Scientist: The target is a DUF4292 domain-containing protein from Flavobacteriaceae.

Target sequence: MFFISCSQKSFDSEQQLLEFLQDEVNDYKQHKTVNGVDFSLMYRPTDLLVKQEIGNSSMPLDSINMLRDKYKHYIYFNLSMSKNGQELLSAVPKNRNEFGSMVNQLVFGMHEKIHLLTQQNDTIELVDYVYPRMYGMSKTTSMMFVYPREKQKLDTKKLQFTIEDLGLQTGEVKFTIDTDKIINEPNLKF

Starting minibinder sequence: EEPFLFELFRKQRKKNFKKIFKLLAERLEKAMKNKKENKEEIEEAIEYLEELRDDIKYVFGDDDEEMKKVAEEIEKLLKKARQ

Predicted structure:
């Protein structure tokens, strides 16, 4: 008799969890290259954010569980974009006007360009995003997009994360996410 | 904006701004040891520090004392570099 277990994976460290997520075989991270622009999308489990908040601090389990309860109301995606191994602001604008326009787009306008849809074409509305700008000190432009964890909208097999053309001549870029990866997300042993 | 996410993003922005200031300040100060040979690197670092200062002021205004101090330290460094 063969038993198939669908148990949630559990890790002892942030580094082990990150290595697991970043290995594309596990389907938590995907990448595409379109018109020389490298796009990478990675789902971020609740426990990764909790661990990154507490760092090396020793914290009682009750306090860790309080943080888990706060973070688990959302789902989190990291989008990274790069061209020529550089931040978009380093590689793409040809002049000051284009630079200013792209700053405005990345800082203020991504809610209009990034969409999360169910298979039934129901929108999961973006709550907010953060763009920690790196000022030429990184090889990528990275952002975190935050969506509500709505049980009814996760009652679908697939989600579509779409990126409208940001003036990069890429057209629409689309990532398909298996919702089981979110529902059965890995955790950390604190 | 949800209160939890607002505080999360605010903490992330502070941490990032301080990190970038440290890196840019170190880069500029190192380049200034050989001003004639490093003129282009100095000018680039000054431009990035000006952008960082402006972004800190935009995001935090004058209401956050920690970030106000960081913006003031940036301005001191810029004045030194422009001499």
């Amino acid at each position: 008799m063969f038993f198939i277990s669908c148990s949630q994976k559990s890790f002892d460290s942030e580094q082990q969890l990150l290595e697991f997520l970043q290995d594309e075989v596990n389907d938590y991270k995907q990448h595409k290259t379109v018109n020389g622009v490298d796009f990478s999308l990675m789902y971020r489990p609740t426990d990764l954010l909790v661990k990154q908040e507490i760092g090396n601090s020793s914290m009682p389990l009750d306090s860790i569980n309080m943080l888990r309860d706060k973070y688990k109301h959302y789902i989190y995606f990291n989008l990274s974009m790069s061209k020529n191994g550089q931040e978009l602001l380093s590689a793409v604008p040809k002049n000051r006007n284009e630079f200013g326009s792209m700053v405005n787009q990345l800082v203020f306008g991504m809610h209009e360009k990034i969409h999360l849809l169910t298979q039934q074409n129901d929108t999961i509305e973006l709550v907010d995003y953060v763009y920690p700008r790196m000022y030429g000190m990184s090889k990528t432009t990275s952002m975190m997009f935050v969506y509500p964890r709505e049980k009814q909208k996760l009652d679908t097999k697939k989600l579509q994360f779409t990126i409208e053309d940001l003036g990069l001549q890429t057209g629409e870029v689309k990532f398909t996410i298996d919702t089981d990866k979110i529902i059965n997300e890995p955790n950390l042993k604190f | 904006e949800e209160p939890f996410l607002f505080e999360l993003f605010r903490k992330q922005r502070k941490k990032n701004f301080k990190k970038i200031f440290k890196l840019l300040a170190e880069r500029l100060e190192k380049a200034m040891k050989n001003k004639k040979e490093n003129k282009e690197e100095i000018e680039e670092a000054i431009e990035y520090l000006e952008e960082l200062r402006d972004d800190i002021k935009y995001v935090f205004g004058d209401d956050d004392e920690e970030m106000k101090k960081v913006a003031e330290e940036i301005e001191k460094l810029l004045k030194k570099a422009r001499q």

All structures and binding outcomes here are computed predictions, and none is an experimental measurement.

What does F4E do to binding?

Colleague: It greatly weakens predicted binding. Phe4, in the binder's first helix, lies against the target's Lys70, Tyr71 and Tyr74. Glutamate keeps only Lys70, and the binder's Leu5, Phe9 and Arg13 also lose contacts. A charged side chain is probably a poor substitute for a ring among these tyrosines. Phe4 stays.

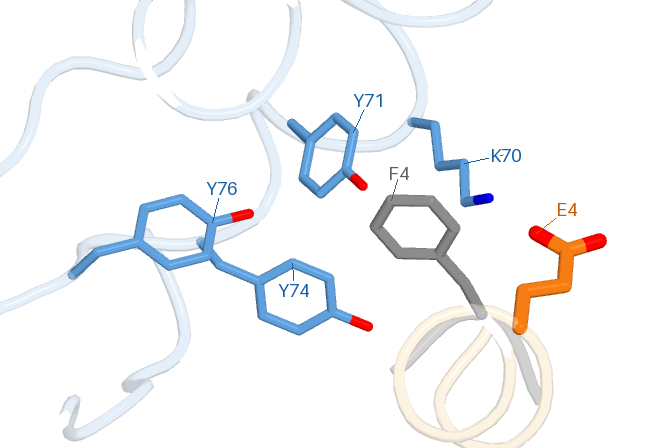
F4E is shown near the target's Lys70, Tyr71 and Tyr74, with the old side chain gray, the new one orange and target residues blue. These views use one predicted model apiece and draw its polar contacts as dashes; the discussion ignores those that don't recur across predictions.

Scientist: Had the design carried N16L/F17Y, would it hold the target more firmly?

Colleague: No, less firmly in the model, so neither is kept. Asn16, in the first helix, rests on the target's Pro132 and hydrogen-bonds to the Arg133 backbone. Leucine's side chain cannot make that bond and meets Met134 instead, and the pose shifts. Position 17 only grazes the target's Tyr135 with either ring, so I suspect N16L, though the pair isn't separated.

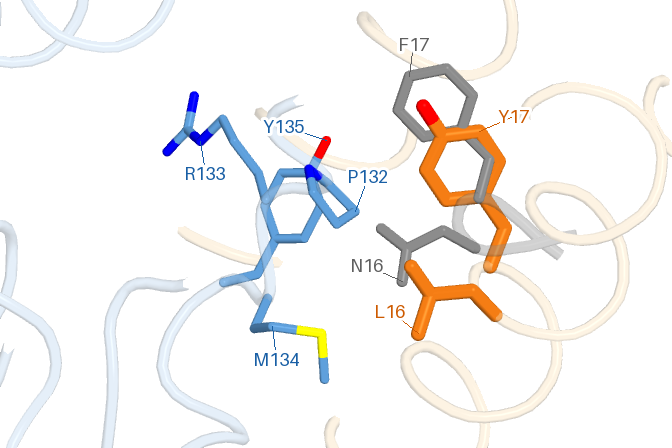
N16L/F17Y is shown beside the target's Pro132, Arg133, Met134 and Tyr135.

Scientist: Does L5N/D55N gain or lose affinity compared with the working design?

Colleague: It loses a great deal of predicted affinity and is dropped. Leu5, in the first helix, nestles against the target's Tyr74, Val127 and Val146, whereas polar asparagine finds no stable partner. Asp55, in the second helix, forms a salt bridge with the target's Arg133 and a hydrogen bond with Tyr135, and neutral asparagine loses both. The binder shifts, taking Phe4 off its original site. Either mutation could be costly.

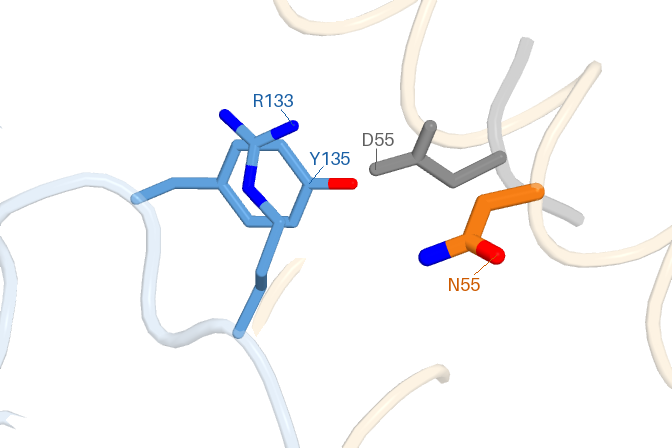
D55N is shown with the target's Arg133 and Tyr135.

Scientist: What does L5V/N16Q do?

Colleague: It sharply weakens computed binding, so the starting sequence remains the working design. Valine still touches the target's Tyr74 and Val127 but no longer reaches Val146. Glutamine keeps asparagine's amide, yet loses the bond to the Arg133 backbone and only brushes Pro132 and Met134. Length may matter at both positions, even when the chemistry is conserved.

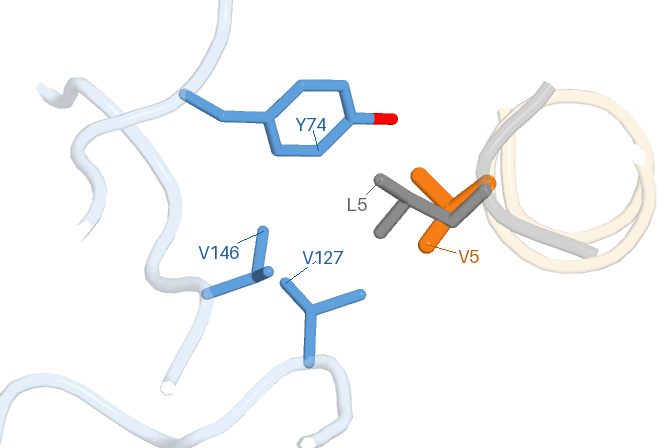
L5V is shown with the target's Tyr74, Val127 and Val146.

Scientist: Would K11R/E47F give a firmer hold?

Colleague: Yes, a firmer one in the prediction, and this becomes the working design. Lys11, in the first helix, hardly reaches the target's Glu53. Arginine forms a salt bridge with it and hydrogen-bonds to Tyr71, as its broad, charged tip is well suited to do. In the second helix, Glu47 has no lasting contact, while phenylalanine settles against the target's Phe99. Both plausibly contribute, but this step cannot divide the credit.

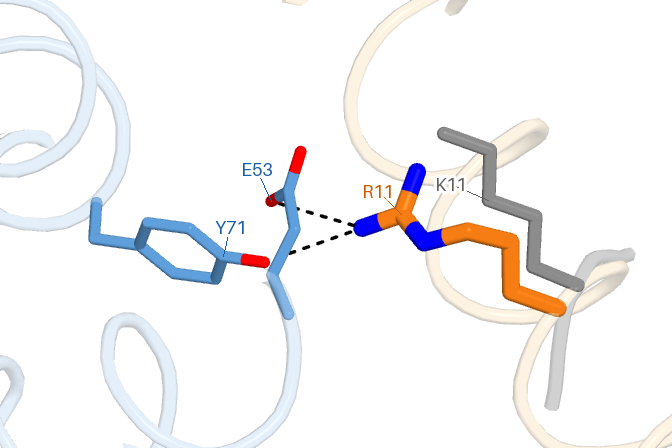
K11R is shown with the target's Glu53 and Tyr71.

Scientist: Explain whether F9Y/Y48W gains or loses affinity.

Colleague: Neither; predicted affinity is about the same, and the working design stands. Phe9, in the first helix, covers the target's strand residues Asp128, Tyr129, Val130 and Val146, and tyrosine gives these up. In the second helix, Trp48 keeps Tyr48's contacts with the target's Tyr135 and Gly136 and adds Leu89 and Phe99. The pose shifts, and the binder's Leu5 and Leu8 lose contacts. The larger ring may offset the first helix's losses.

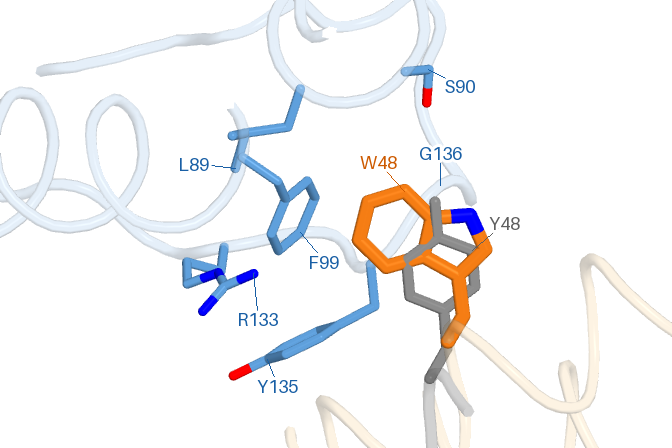
Y48W is shown with the target's Leu89, Phe99, Tyr135 and Gly136.

Scientist: How does E1M/R11L affect binding?

Colleague: It weakens modelled binding and is not adopted. At the binder's tip, Glu1 makes a backbone hydrogen bond to the target's Tyr74, while methionine lies against Asp128 instead. Leu11, shorter and uncharged, loses arginine's links to the target's Glu53 and Tyr71. That fits a useful role for Arg11, although the change at the tip could also matter.

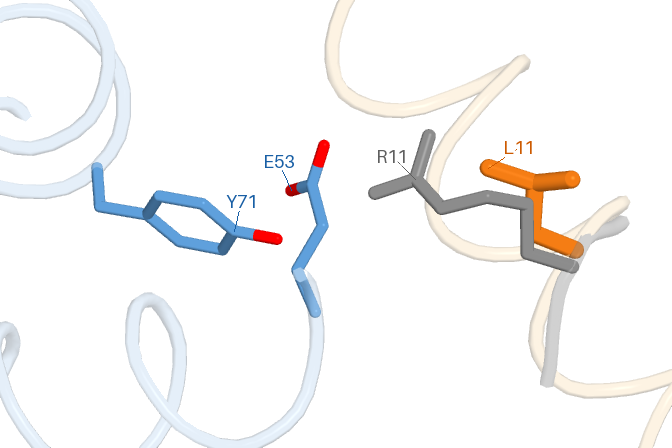
R11L is shown with the target's Glu53 and Tyr71.

Scientist: With E2D/D62N, would the binder hold on more firmly?

Colleague: Yes, it is predicted to, and both mutations are carried forward. Glu2, in the binder's opening loop, just skims the target's Tyr74, whereas aspartate hydrogen-bonds to it, perhaps because the shorter side chain places its carboxylate better. Position 62, in another binder loop, has no consistent target contact before or after. The new bond is the visible explanation, but an indirect effect of Asn62 remains possible.

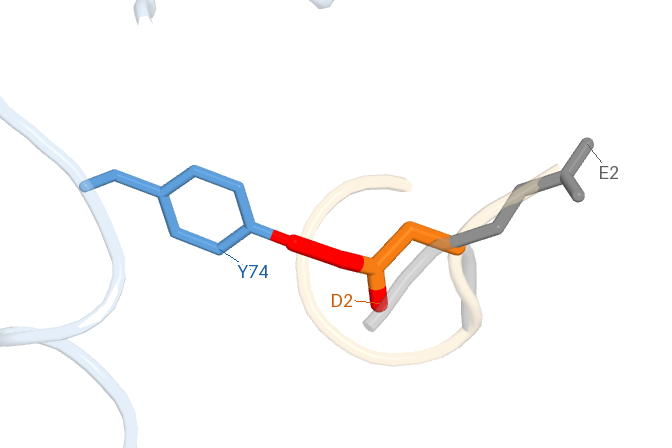
E2D is shown with the target's Tyr74.

Scientist: Does L8F gain or lose affinity against this working design?

Colleague: It loses heavily in the prediction, so Leu8 stays. This first-helix leucine sits on the target's Tyr71, and phenylalanine additionally reaches Leu49 and Met144. However, the binder's Phe9 loses its packing on Tyr129, Arg11 on Glu53, and Arg13 on Val130. The ring seems to gain its contacts by disturbing the fit of its neighbours.

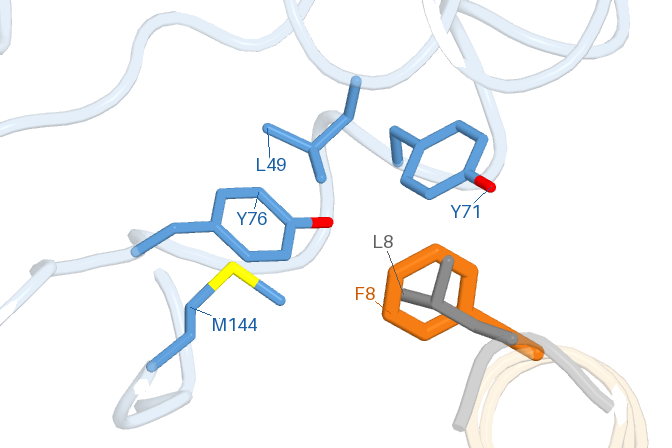
L8F is shown with the target's Leu49, Tyr71 and Met144.

Scientist: What does F9Y/I20Q do to binding?

Colleague: It weakens predicted binding severely and is set aside. Tyr9 hydrogen-bonds to the target's Tyr131 backbone but keeps only Val130 of its former partners. Ile20, farther along the first helix, touches the target's Met134, Tyr135 and Met137; glutamine trades Met134 for a bond to the Arg133 backbone. The binder's Leu5 and Leu8 lose contacts, as in the earlier F9Y variant. The new hydrogen bonds apparently cannot repay the lost hydrophobic packing.

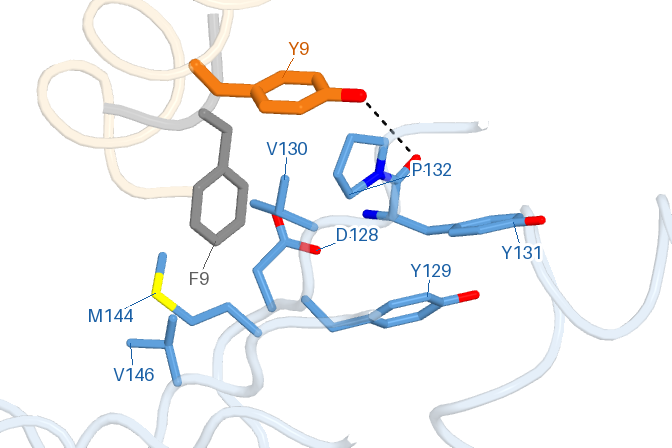
F9Y is shown with the target's Asp128, Tyr129, Val130, Tyr131 and Val146.

Scientist: Had the design carried Y58E, would its grip be firmer?

Colleague: No, about as firm as before in the model, and the mutation is not kept. Tyr58, in the second helix, leans on the target's Phe108, and glutamate makes no persistent contact. That aromatic pairing therefore appears to contribute little.

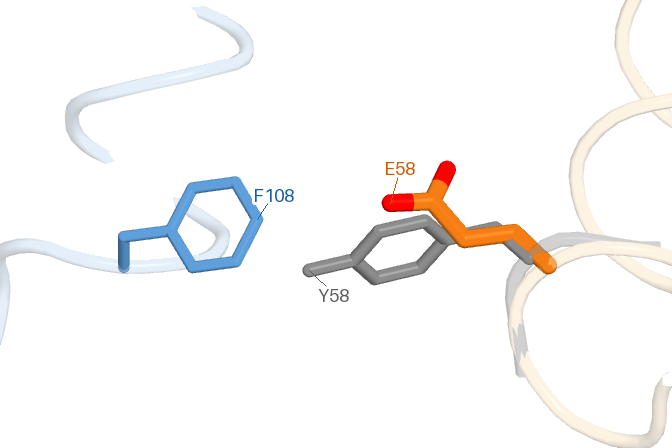
Y58E is shown with the target's Phe108.

Scientist: Explain whether F47W/Y48L gains or loses affinity.

Colleague: It suffers a large predicted loss, so both original rings remain. Phe47 lies against the target's Arg96 and Phe99, and tryptophan retains only Phe99. Tyr48 covers the target's Tyr135 and Gly136, while leucine scarcely meets Tyr135. Since tryptophan at 48 was tolerated in an earlier pair, this site may need a broad aromatic face, though Trp47 could share the blame.

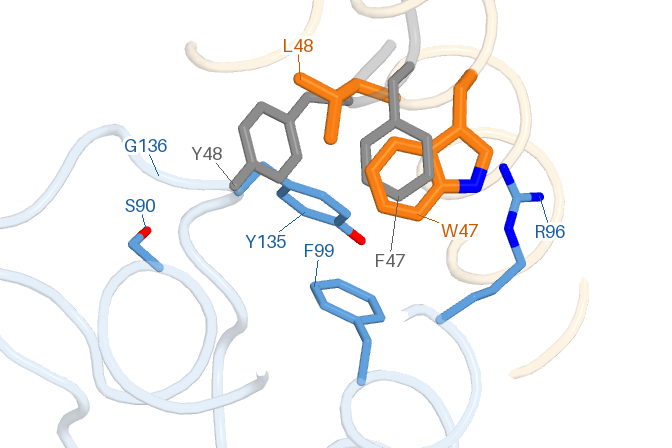
F47W/Y48L is shown with the target's Arg96, Phe99, Tyr135 and Gly136.

Scientist: What does I20A do?

Colleague: It strengthens predicted binding and joins the working design. Alanine keeps the target's Met134 but gives up isoleucine's contacts with Tyr135 and Met137. Elsewhere, the binder's Leu8 and Phe9 gain Met144, and Arg13 gains Pro132, while Asn16 loses its bond to the Arg133 backbone and Tyr58 leaves Phe108. Removing bulk may let the first helix seat better along the target.

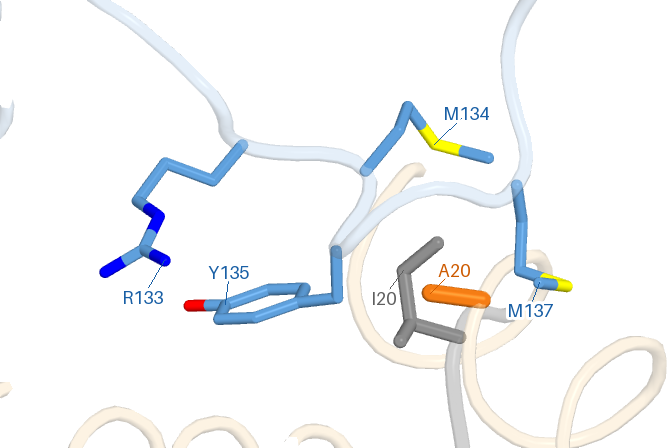
I20A is shown with the target's Met134, Tyr135 and Met137.

Scientist: Would L23F make the hold firmer?

Colleague: No, the computed hold is less firm, and Leu23 stays. It sits on the target's Met137, about a helical turn beyond Ala20, and phenylalanine adds Gly136. Asn16 regains its bond to Arg133, but the contacts with Met144 and Pro132 that arrived with I20A disappear. Extra bulk here seems to undo that seating.

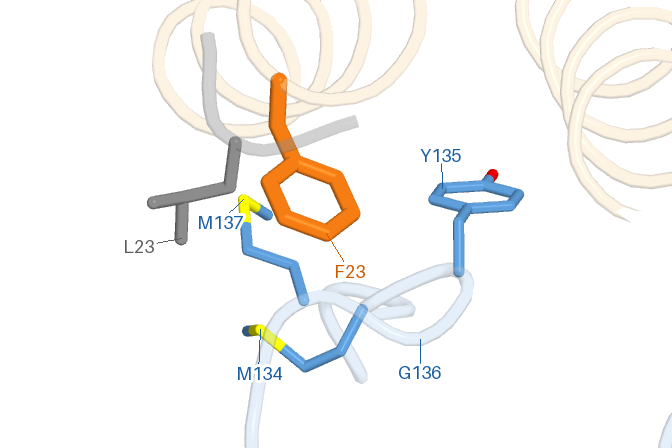
L23F is shown with the target's Gly136 and Met137.

Scientist: Does F9Y/R11Y gain or lose affinity?

Colleague: It is predicted to lose a great deal and is discarded. Phe9 had covered the target's strand surface, including Met144, and Arg11 had bonded to Glu53 and Tyr71. The variant has no reliable modelled pose, so its contacts cannot explain the result. Tyrosine does lack arginine's positive charge, but neither mutation can be singled out.

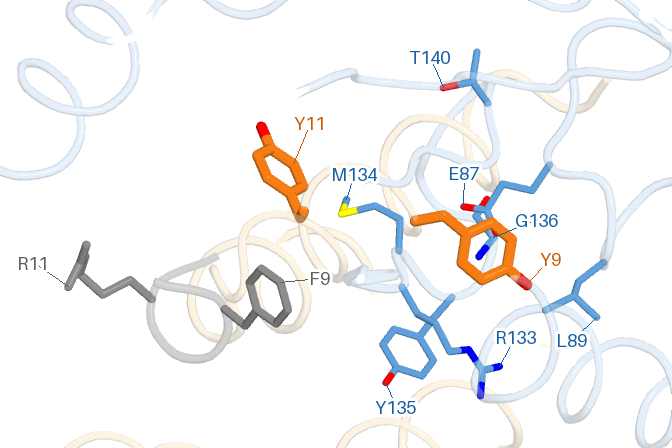
F9Y/R11Y is laid onto the earlier design's pose, with the target's Arg133, Met134 and Tyr135 among the residues drawn.

Scientist: Which design is best overall?

Colleague: The one carrying E2D/K11R/I20A/E47F/D62N. Its predicted binding is far better than the starting design's, and its interface is modelled with confidence.

Final sequence: EDPFLFELFRRQRKKNFKKAFKLLAERLEKAMKNKKENKEEIEEAIFYLEELRDDIKYVFGNDDEEMKKVAEEIEKLLKKARQ

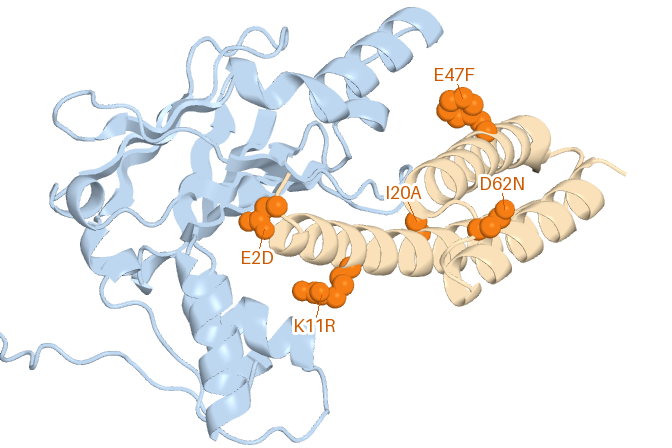
The whole final complex shows the target in pale blue and the binder in pale orange, with side chains that differ from the start as orange spheres.

Scientist: What does this target want from a binder?

Colleague: The predictions favor a first helix with closely fitted hydrophobic side chains: Phe4, Leu5, Leu8 and Phe9, spread over the target's Tyr71, Tyr74, Val127, Val130, Met144 and Val146. Around them, they favor Asp2 bonding to the target's Tyr74 and Arg11 pairing with Glu53. Along the target's loop from Pro132 to Met137, they favor the short amide of Asn16, a small residue at 20 and leucine at 23.

On the second helix, the preferred design places aromatic Phe47 and Tyr48 against the target's Phe99 and Tyr135, and acidic Glu51 and Asp55 against Arg133. Tyr58 appears dispensable. Many of these preferences come from paired mutations and remain tentative.

The predictions argue against charge at binder position 4, shorter side chains at 5, tyrosine at 9 without compensation, loss of the ring at 48, and extra bulk at 8 or 23, where added contacts come at the expense of the rest of the helix.